Fitting a nanobody to the helix ends of a tRNA-binding arm domain

The ends of helices pose a mixed chemical problem. Leucines and other nonpolar side chains favor burial, but they sit among flexible lysines and exposed backbone groups that need hydrogen-bond partners once water is displaced. Here such a site belonged to a valyl-tRNA synthetase tRNA-binding arm domain-containing protein from Myxococcota, and the binder was a nanobody. Nothing was measured experimentally; all structures and binding effects are computational predictions.

Target sequence: MNTETIKADVEKNIEKLAGLRDEVKVKLHLASLDAKQEWDDKIAPHVVNAEAAAKEITDASRAKLQEAIQKVEAFLGKLRD

Starting nanobody: QVQLQESGGGLVQAGGSLRLSCAASGYPVRNLGIGWYRQAPGKEREFVAAIRRSGTTDYADSVKGRFTISRDNAKNTVYLQMNSLKPEDTAVYYCAALRLDGGADLYWGQGTQVTVSS

Nanobody residues are numbered sequentially along the chain, not by an antibody scheme. Every mutation was made in the nanobody, and each mutant was built from, and compared with, the best design so far. The starting design could not be placed on the target with confidence.

Gly35Leu, in CDR1, gave a poorer predicted binder and was dropped. It put a branched side chain where there had been none, but neither version had a reliable pose, so no contact explained the loss.

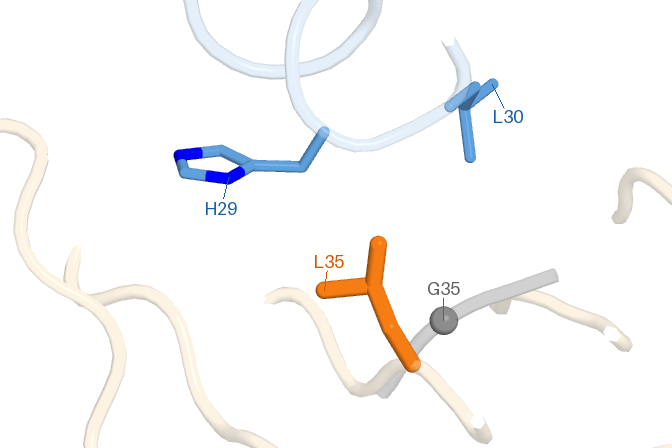
Gly35Leu near target His29 and Leu30, with the old side chain gray, the new one orange and target residues blue, as in all close-ups. Here and below, any dashes link polar atoms that lie close in one sampled model; the text goes by what most predictions agree on, which may be fewer bonds.

Ile34Val in CDR1 with Gly102Arg in CDR3 was predicted to be harmless, though no gain. Trimming one nonpolar residue and adding a positive charge left the docking uncertain, and the starting design stayed.

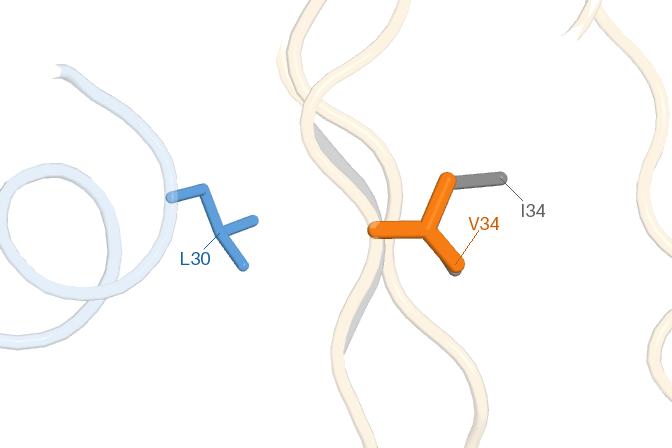
Ile34Val with target Leu30.

Ile34Leu, Thr56Ile and Leu98Tyr, one in each CDR, were together inferior by the score. With the pose still unresolved, the loss could not be traced to any one of them.

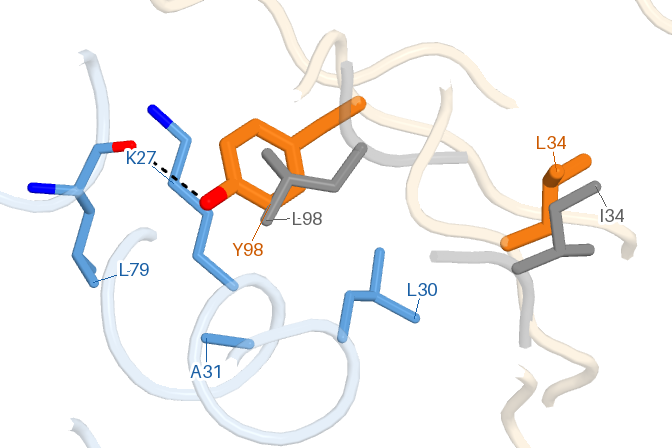
Leu98Tyr and Ile34Leu with target Lys27, Leu30, Ala31 and Leu79.

Ala104Arg in CDR3 left the nanobody about as likely to bind, by the model. The long cationic side chain produced no dependable binding arrangement and was not kept.

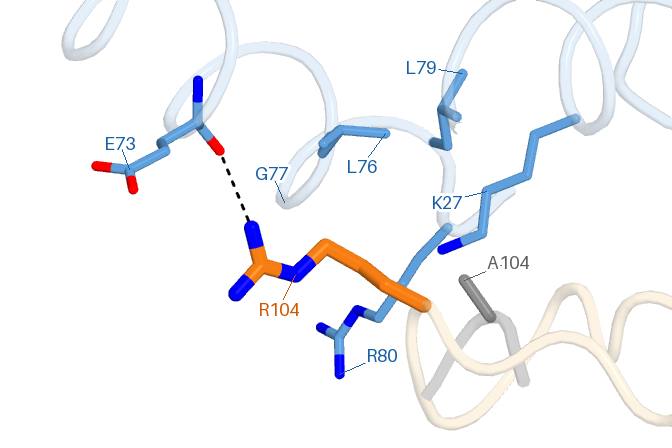
Ala104Arg with target Lys27, Glu73, Leu76, Leu79 and Arg80.

Leu100Ser, also in CDR3, made a better predicted binder and became the best design so far. A confident pose appeared, with Ser100 grazing the target's C-terminal Leu79, Arg80 and Asp81. Such light contact hardly explained the gain, though a small polar residue may suit that charged tail better than leucine, or may let the loop settle.

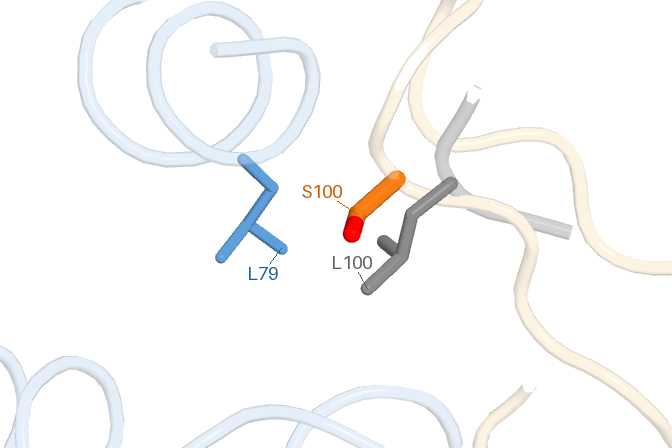
Leu100Ser with target Leu79.

Ser54Arg and Asp58Glu in CDR2, with Asp105Thr in CDR3, were predicted to be helpful, and all were carried forward. Asp58 had only brushed target His29, whereas Glu58 hydrogen-bonded to it. The extra methylene plausibly brought the carboxylate within reach of the histidine. Positions 54 and 105 made no steady target contact before or after, but the mutations came together, so Glu58 could not take sole credit.

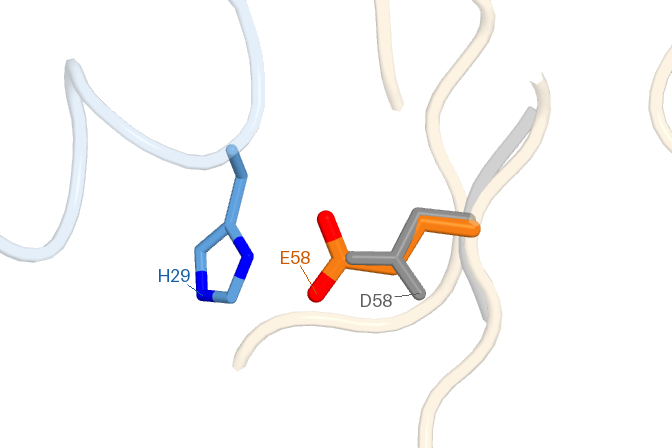
Asp58Glu with target His29.

Gly103Leu in CDR3 was about level by the score and was not adopted. Like the glycine, the leucine found no lasting partner on the target, and neighboring Ala104 lost its packing against target Leu79.

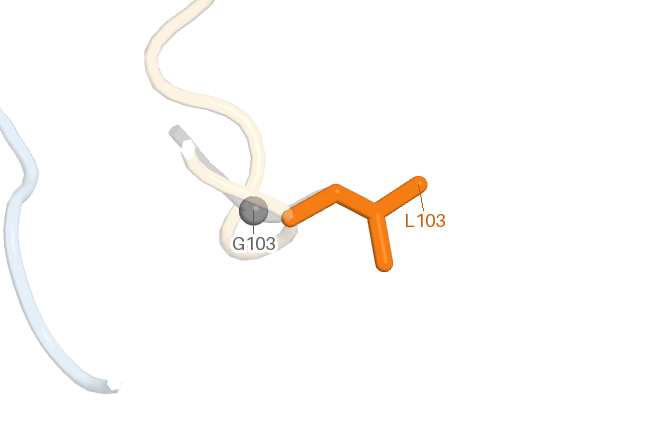
Gly103Leu, with no target residue close enough to be drawn.

Arg30Ser in CDR1 gave neither a better nor a poorer predicted binder, so Arg30 stayed. Neither side chain engaged the target steadily, which probably explains why removing the charge mattered so little.

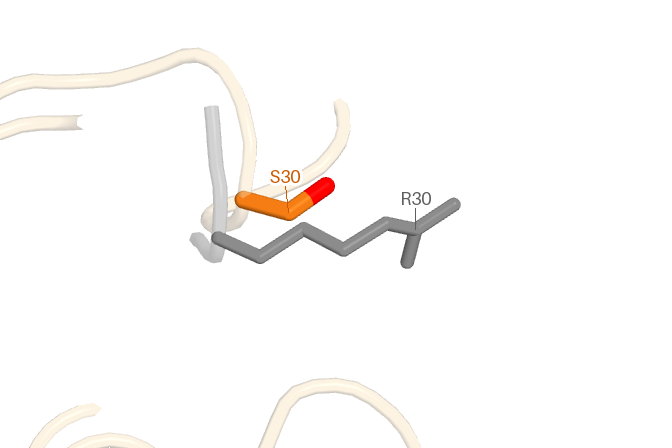
Arg30Ser, with no target residue near enough to show.

Gly102Ser together with Gly103Leu made the nanobody more likely to bind, by the model, and this became the best design so far. Neither glycine had held a steady contact. Now Leu103 packed against target Phe75 and Leu76 and formed a backbone hydrogen bond with target Lys27, while Ala104 again gave up its packing on Leu79. Ser102 itself stayed clear of the target. Since Gly103Leu alone had gained nothing, the serine may have restricted the flexible loop so that the leucine faced the nonpolar patch, although Gly102Ser was never tested alone.

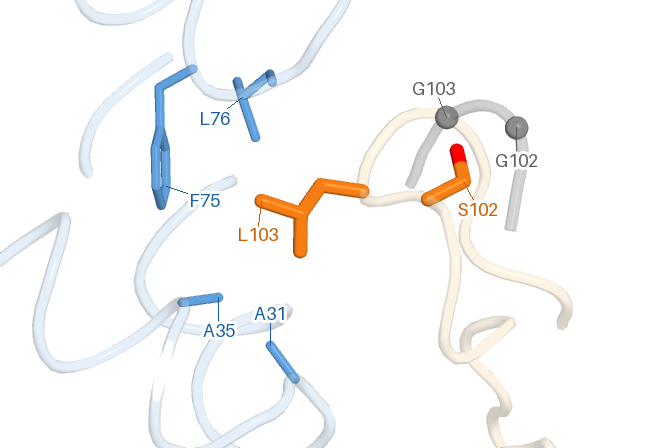
Gly103Leu and Gly102Ser near target Ala31, Ala35, Phe75 and Leu76, with the old binder laid onto the new pose.

Ile34Pro in CDR1 with Arg52Ile in CDR2 was predicted to be very harmful and was rejected. Nanobody Arg52 had hydrogen-bonded to the backbone of target Leu28, His29 and Ala31 and packed against Leu33, whereas Ile34 had just grazed target Leu30. The mutant had no reliable pose. Arginine is well suited to the free carbonyls at a helix end, and isoleucine has no side-chain donor to offer them. Proline could also have distorted the nanobody's own backbone.

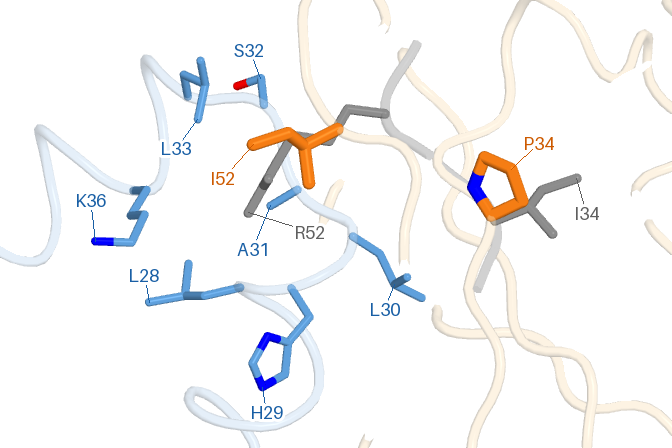
Arg52Ile and Ile34Pro laid onto the earlier pose, with target Leu28, His29, Leu30, Ala31 and Leu33.

Arg52Lys, Glu58Asp and Ala104Leu produced a far poorer predicted binder, which was discarded. The pose became uncertain, leaving no support for the Arg52 hydrogen bonds, the bond from Glu58 to target His29, or the backbone hydrogen bond between Ala104 and target Lys27. Lysine keeps the charge but lacks arginine's broad, flat array of donors, aspartate shortens the reach, and leucine adds bulk to a close approach. Any of these could have been responsible.

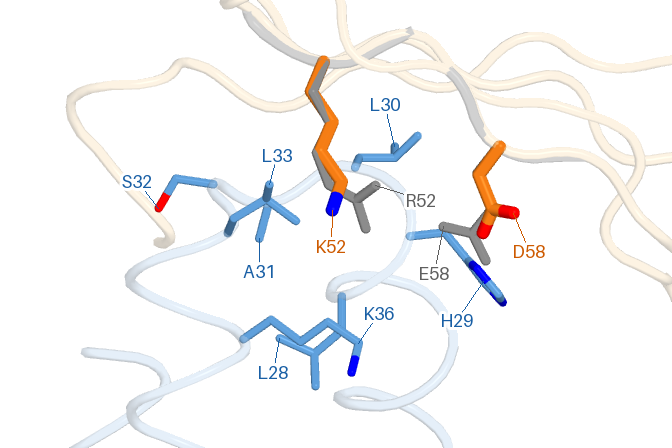
Arg52Lys and Glu58Asp laid onto the earlier pose, with target Leu28, His29, Ala31 and Leu33.

With Gly33Met, Ala50Met and Leu103Tyr, the nanobody was much less likely to bind, by the model, and none was kept. Gly33 had lightly touched target Leu30, Ala50 had lain by His29 and Leu30, and Leu103 had rested on Phe75 and Leu76. No confident placement survived. The methionines may have crowded the space around Leu30, or the polar-tipped tyrosine may have fitted the leucine's patch badly.

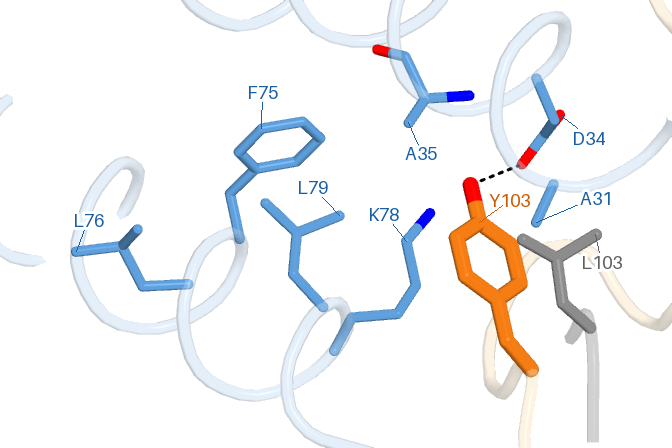
Leu103Tyr with target Ala31, Ala35, Phe75, Leu76 and Leu79.

Thr56Ile with Leu103Phe was far inferior by the score and was set aside. Ile56 packed against target Leu33, which threonine had only skimmed. Phe103 kept the backbone hydrogen bond to target Lys27 and spread beyond Phe75 and Leu76 onto Lys27, Leu28, Ala31 and Leu79. The contacts therefore did not explain the loss, and more nonpolar packing was no guarantee of a better prediction.

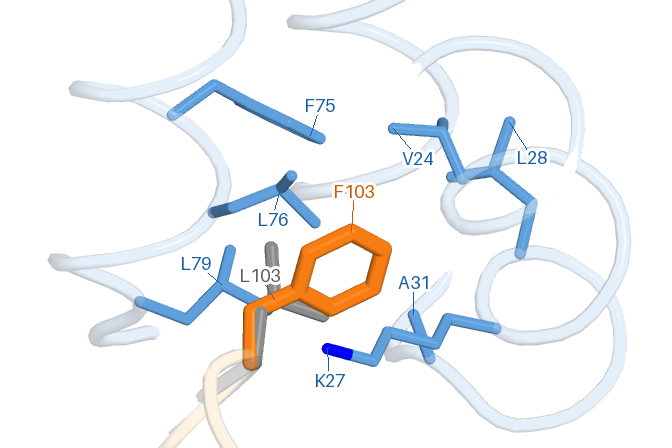
Leu103Phe with target Lys27, Leu28, Ala31, Phe75, Leu76 and Leu79.

The combination of Gly33Ser, Ala97Leu and Leu98Tyr was predicted to be severely harmful and went no further. Gly33 and Ala97 had sat at the edge of target Leu30, and Leu98 had packed against Lys27, Leu30 and Ala31. The mutant could not be docked with confidence. Each mutation enlarged a residue beside Leu30, which suggested crowding without identifying a single cause.

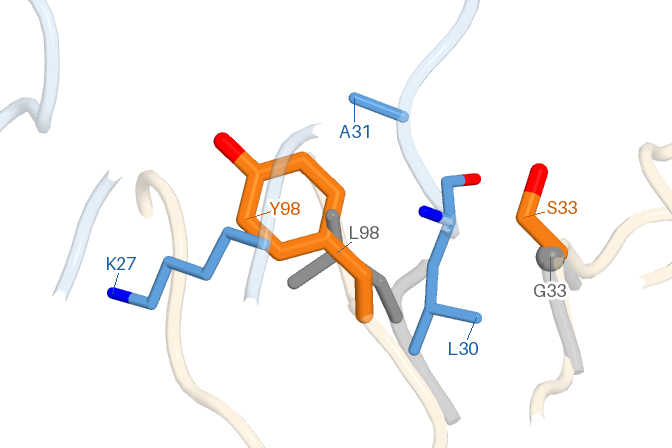
Leu98Tyr and Gly33Ser laid onto the earlier pose, with target Lys27, Leu30 and Ala31.

Ala50Gly in CDR2 yielded a better predicted binder and took over as the best design so far. Alanine had lightly touched target His29 and Leu30, and glycine retained only the slight contact with Leu30. No new bond accounted for the gain. Removing the methyl group may have let this turn of the target sit more comfortably, a reading consistent with the poor result of the mutant carrying Met50.

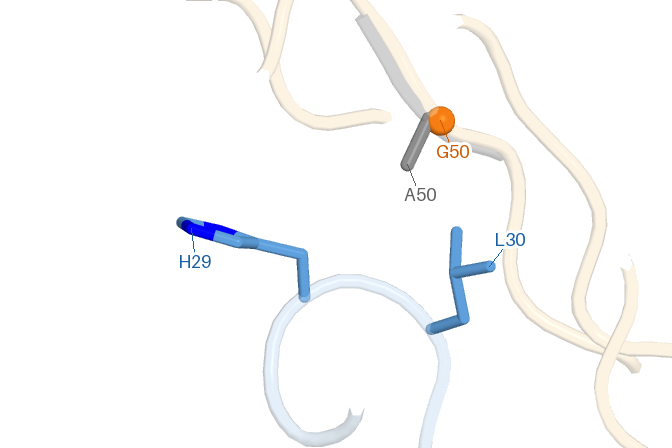
Ala50Gly with target His29 and Leu30.

Thr56Leu, Ser100Val and Asp105's replacement changed again, as Thr105Tyr, together left the nanobody far less likely to bind, by the model, and were not retained. Leu56 packed on target Leu33, and Leu106 gained packing on target Val26. Position 100 shifted its light contact from Arg80 to Leu79 and Asp81, and Tyr105 lost the threonine's slight touch on Lys27. Perhaps more important, Asp101 lost its backbone-to-backbone hydrogen bond with target Arg80, and Leu103 came off Phe75 and Leu76. CDR3 appeared to have been displaced, although the responsible mutation was not isolated.

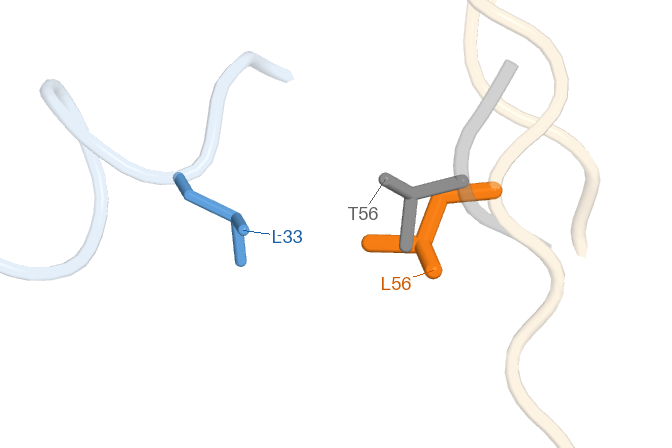
Thr56Leu with target Leu33.

Leu106Thr in CDR3 was predicted to be harmless but offered no advantage, so the leucine stayed. Packing against target Lys27 dwindled to a light touch, and Arg52 lost its hydrogen bond to the His29 backbone. These contacts seemed individually dispensable while the rest of the interface held.

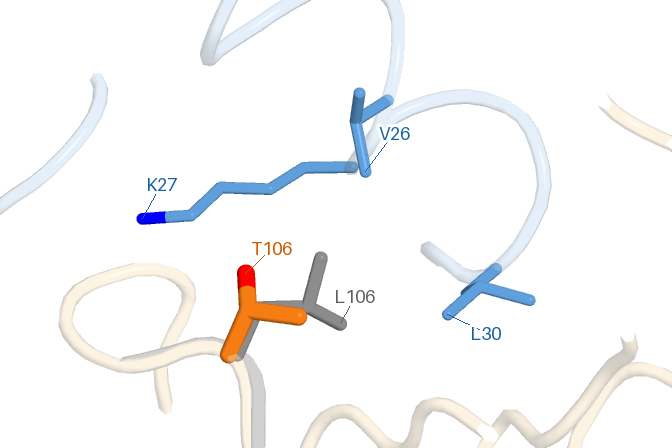
Leu106Thr with target Val26, Lys27 and Leu30.

Ala96Tyr, at the base of CDR3, resulted in a much poorer predicted binder and was dropped. Alanine had just reached target Leu30, and with tyrosine there was no trustworthy pose. This single mutation gave the most direct suggestion that there was little room for bulk near Leu30, though the ring might also have disturbed the nanobody's own packing.

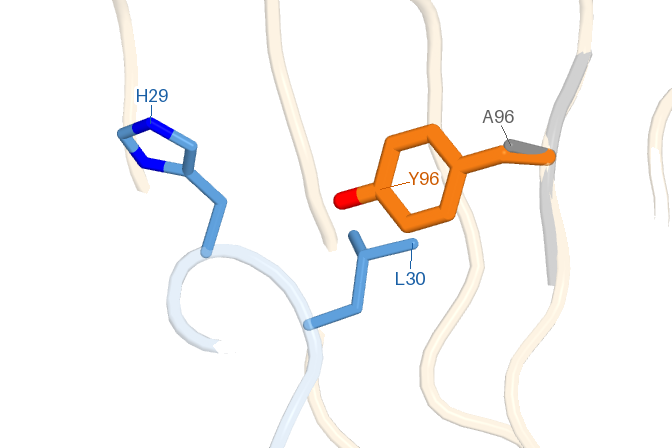
Ala96Tyr laid onto the earlier pose, with target His29 and Leu30.

Leu98Val in CDR3 was inferior by the score and was not kept. Valine still packed against target Lys27 and Leu30 but no longer reached Ala31. Elsewhere, Leu106 gained packing on target Val26 while Leu103 lost it on Arg80. Valine was probably too short here, and since both mutants carrying Tyr98 had also fared worse, leucine looked the best fit of those tried.

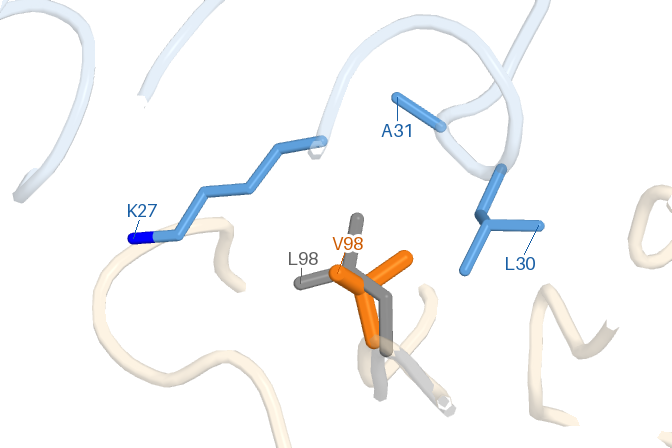
Leu98Val with target Lys27, Leu30 and Ala31.

The best design overall was thus the one completed by Ala50Gly, which also carried Ser54Arg, Asp58Glu, Leu100Ser, Gly102Ser, Gly103Leu and Asp105Thr. It was a far better predicted binder than the start, and its interface was modelled with confidence.

Final nanobody: QVQLQESGGGLVQAGGSLRLSCAASGYPVRNLGIGWYRQAPGKEREFVAGIRRRGTTEYADSVKGRFTISRDNAKNTVYLQMNSLKPEDTAVYYCAALRSDSLATLYWGQGTQVTVSS

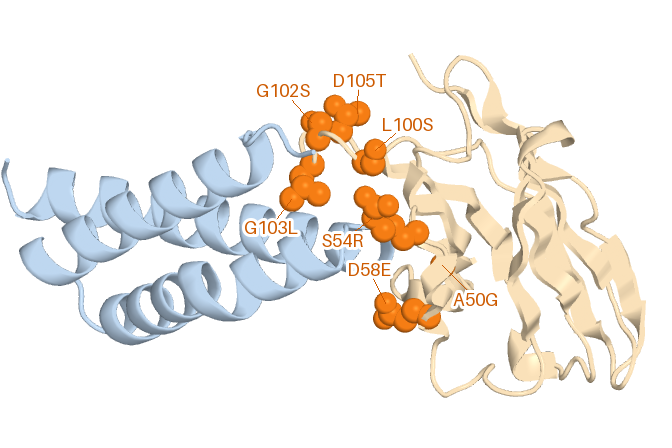
The whole final complex, with the target pale blue, the binder pale orange and side chains that differ from the start as orange spheres.

The predictions favored a binder that gripped both the target's helix end, from Val26 to Leu33, and its C-terminal stretch, from Phe75 to Arg80. At the helix end, they favored arginine at nanobody position 52 to bond to the backbone of Leu28, His29 and Ala31, glutamate at 58 to reach His29, and leucine at 98 to cover Lys27, Leu30 and Ala31. Unmutated framework aromatics completed this side, with Tyr37 and Trp108 on target Val26, Tyr37 also bonding to its backbone, and Phe47 on His29. Leu106 packed on Lys27, although threonine served about as well.

At the C-terminal stretch, the predictions favored leucine at nanobody position 103, accompanied by Ser102, to pack on target Phe75, Leu76 and Arg80, with a small polar serine at 100. Backbone hydrogen bonds tied the loop down, linking Asp101 to target Arg80, Ala104 to Leu76, and both Leu103 and Ala104 to Lys27.

The predictions disfavored bulk around target His29 and Leu30, where glycine at 50 and alanine at 96 did best. On weaker evidence from combined mutations, they also argued against enlarging positions 33 and 97, replacing Arg52, or placing an aromatic ring at 98 or 103 or a larger nonpolar residue at 56. Overall they favored medium-sized nonpolar side chains, well-placed hydrogen bonds and room for the target's Leu30.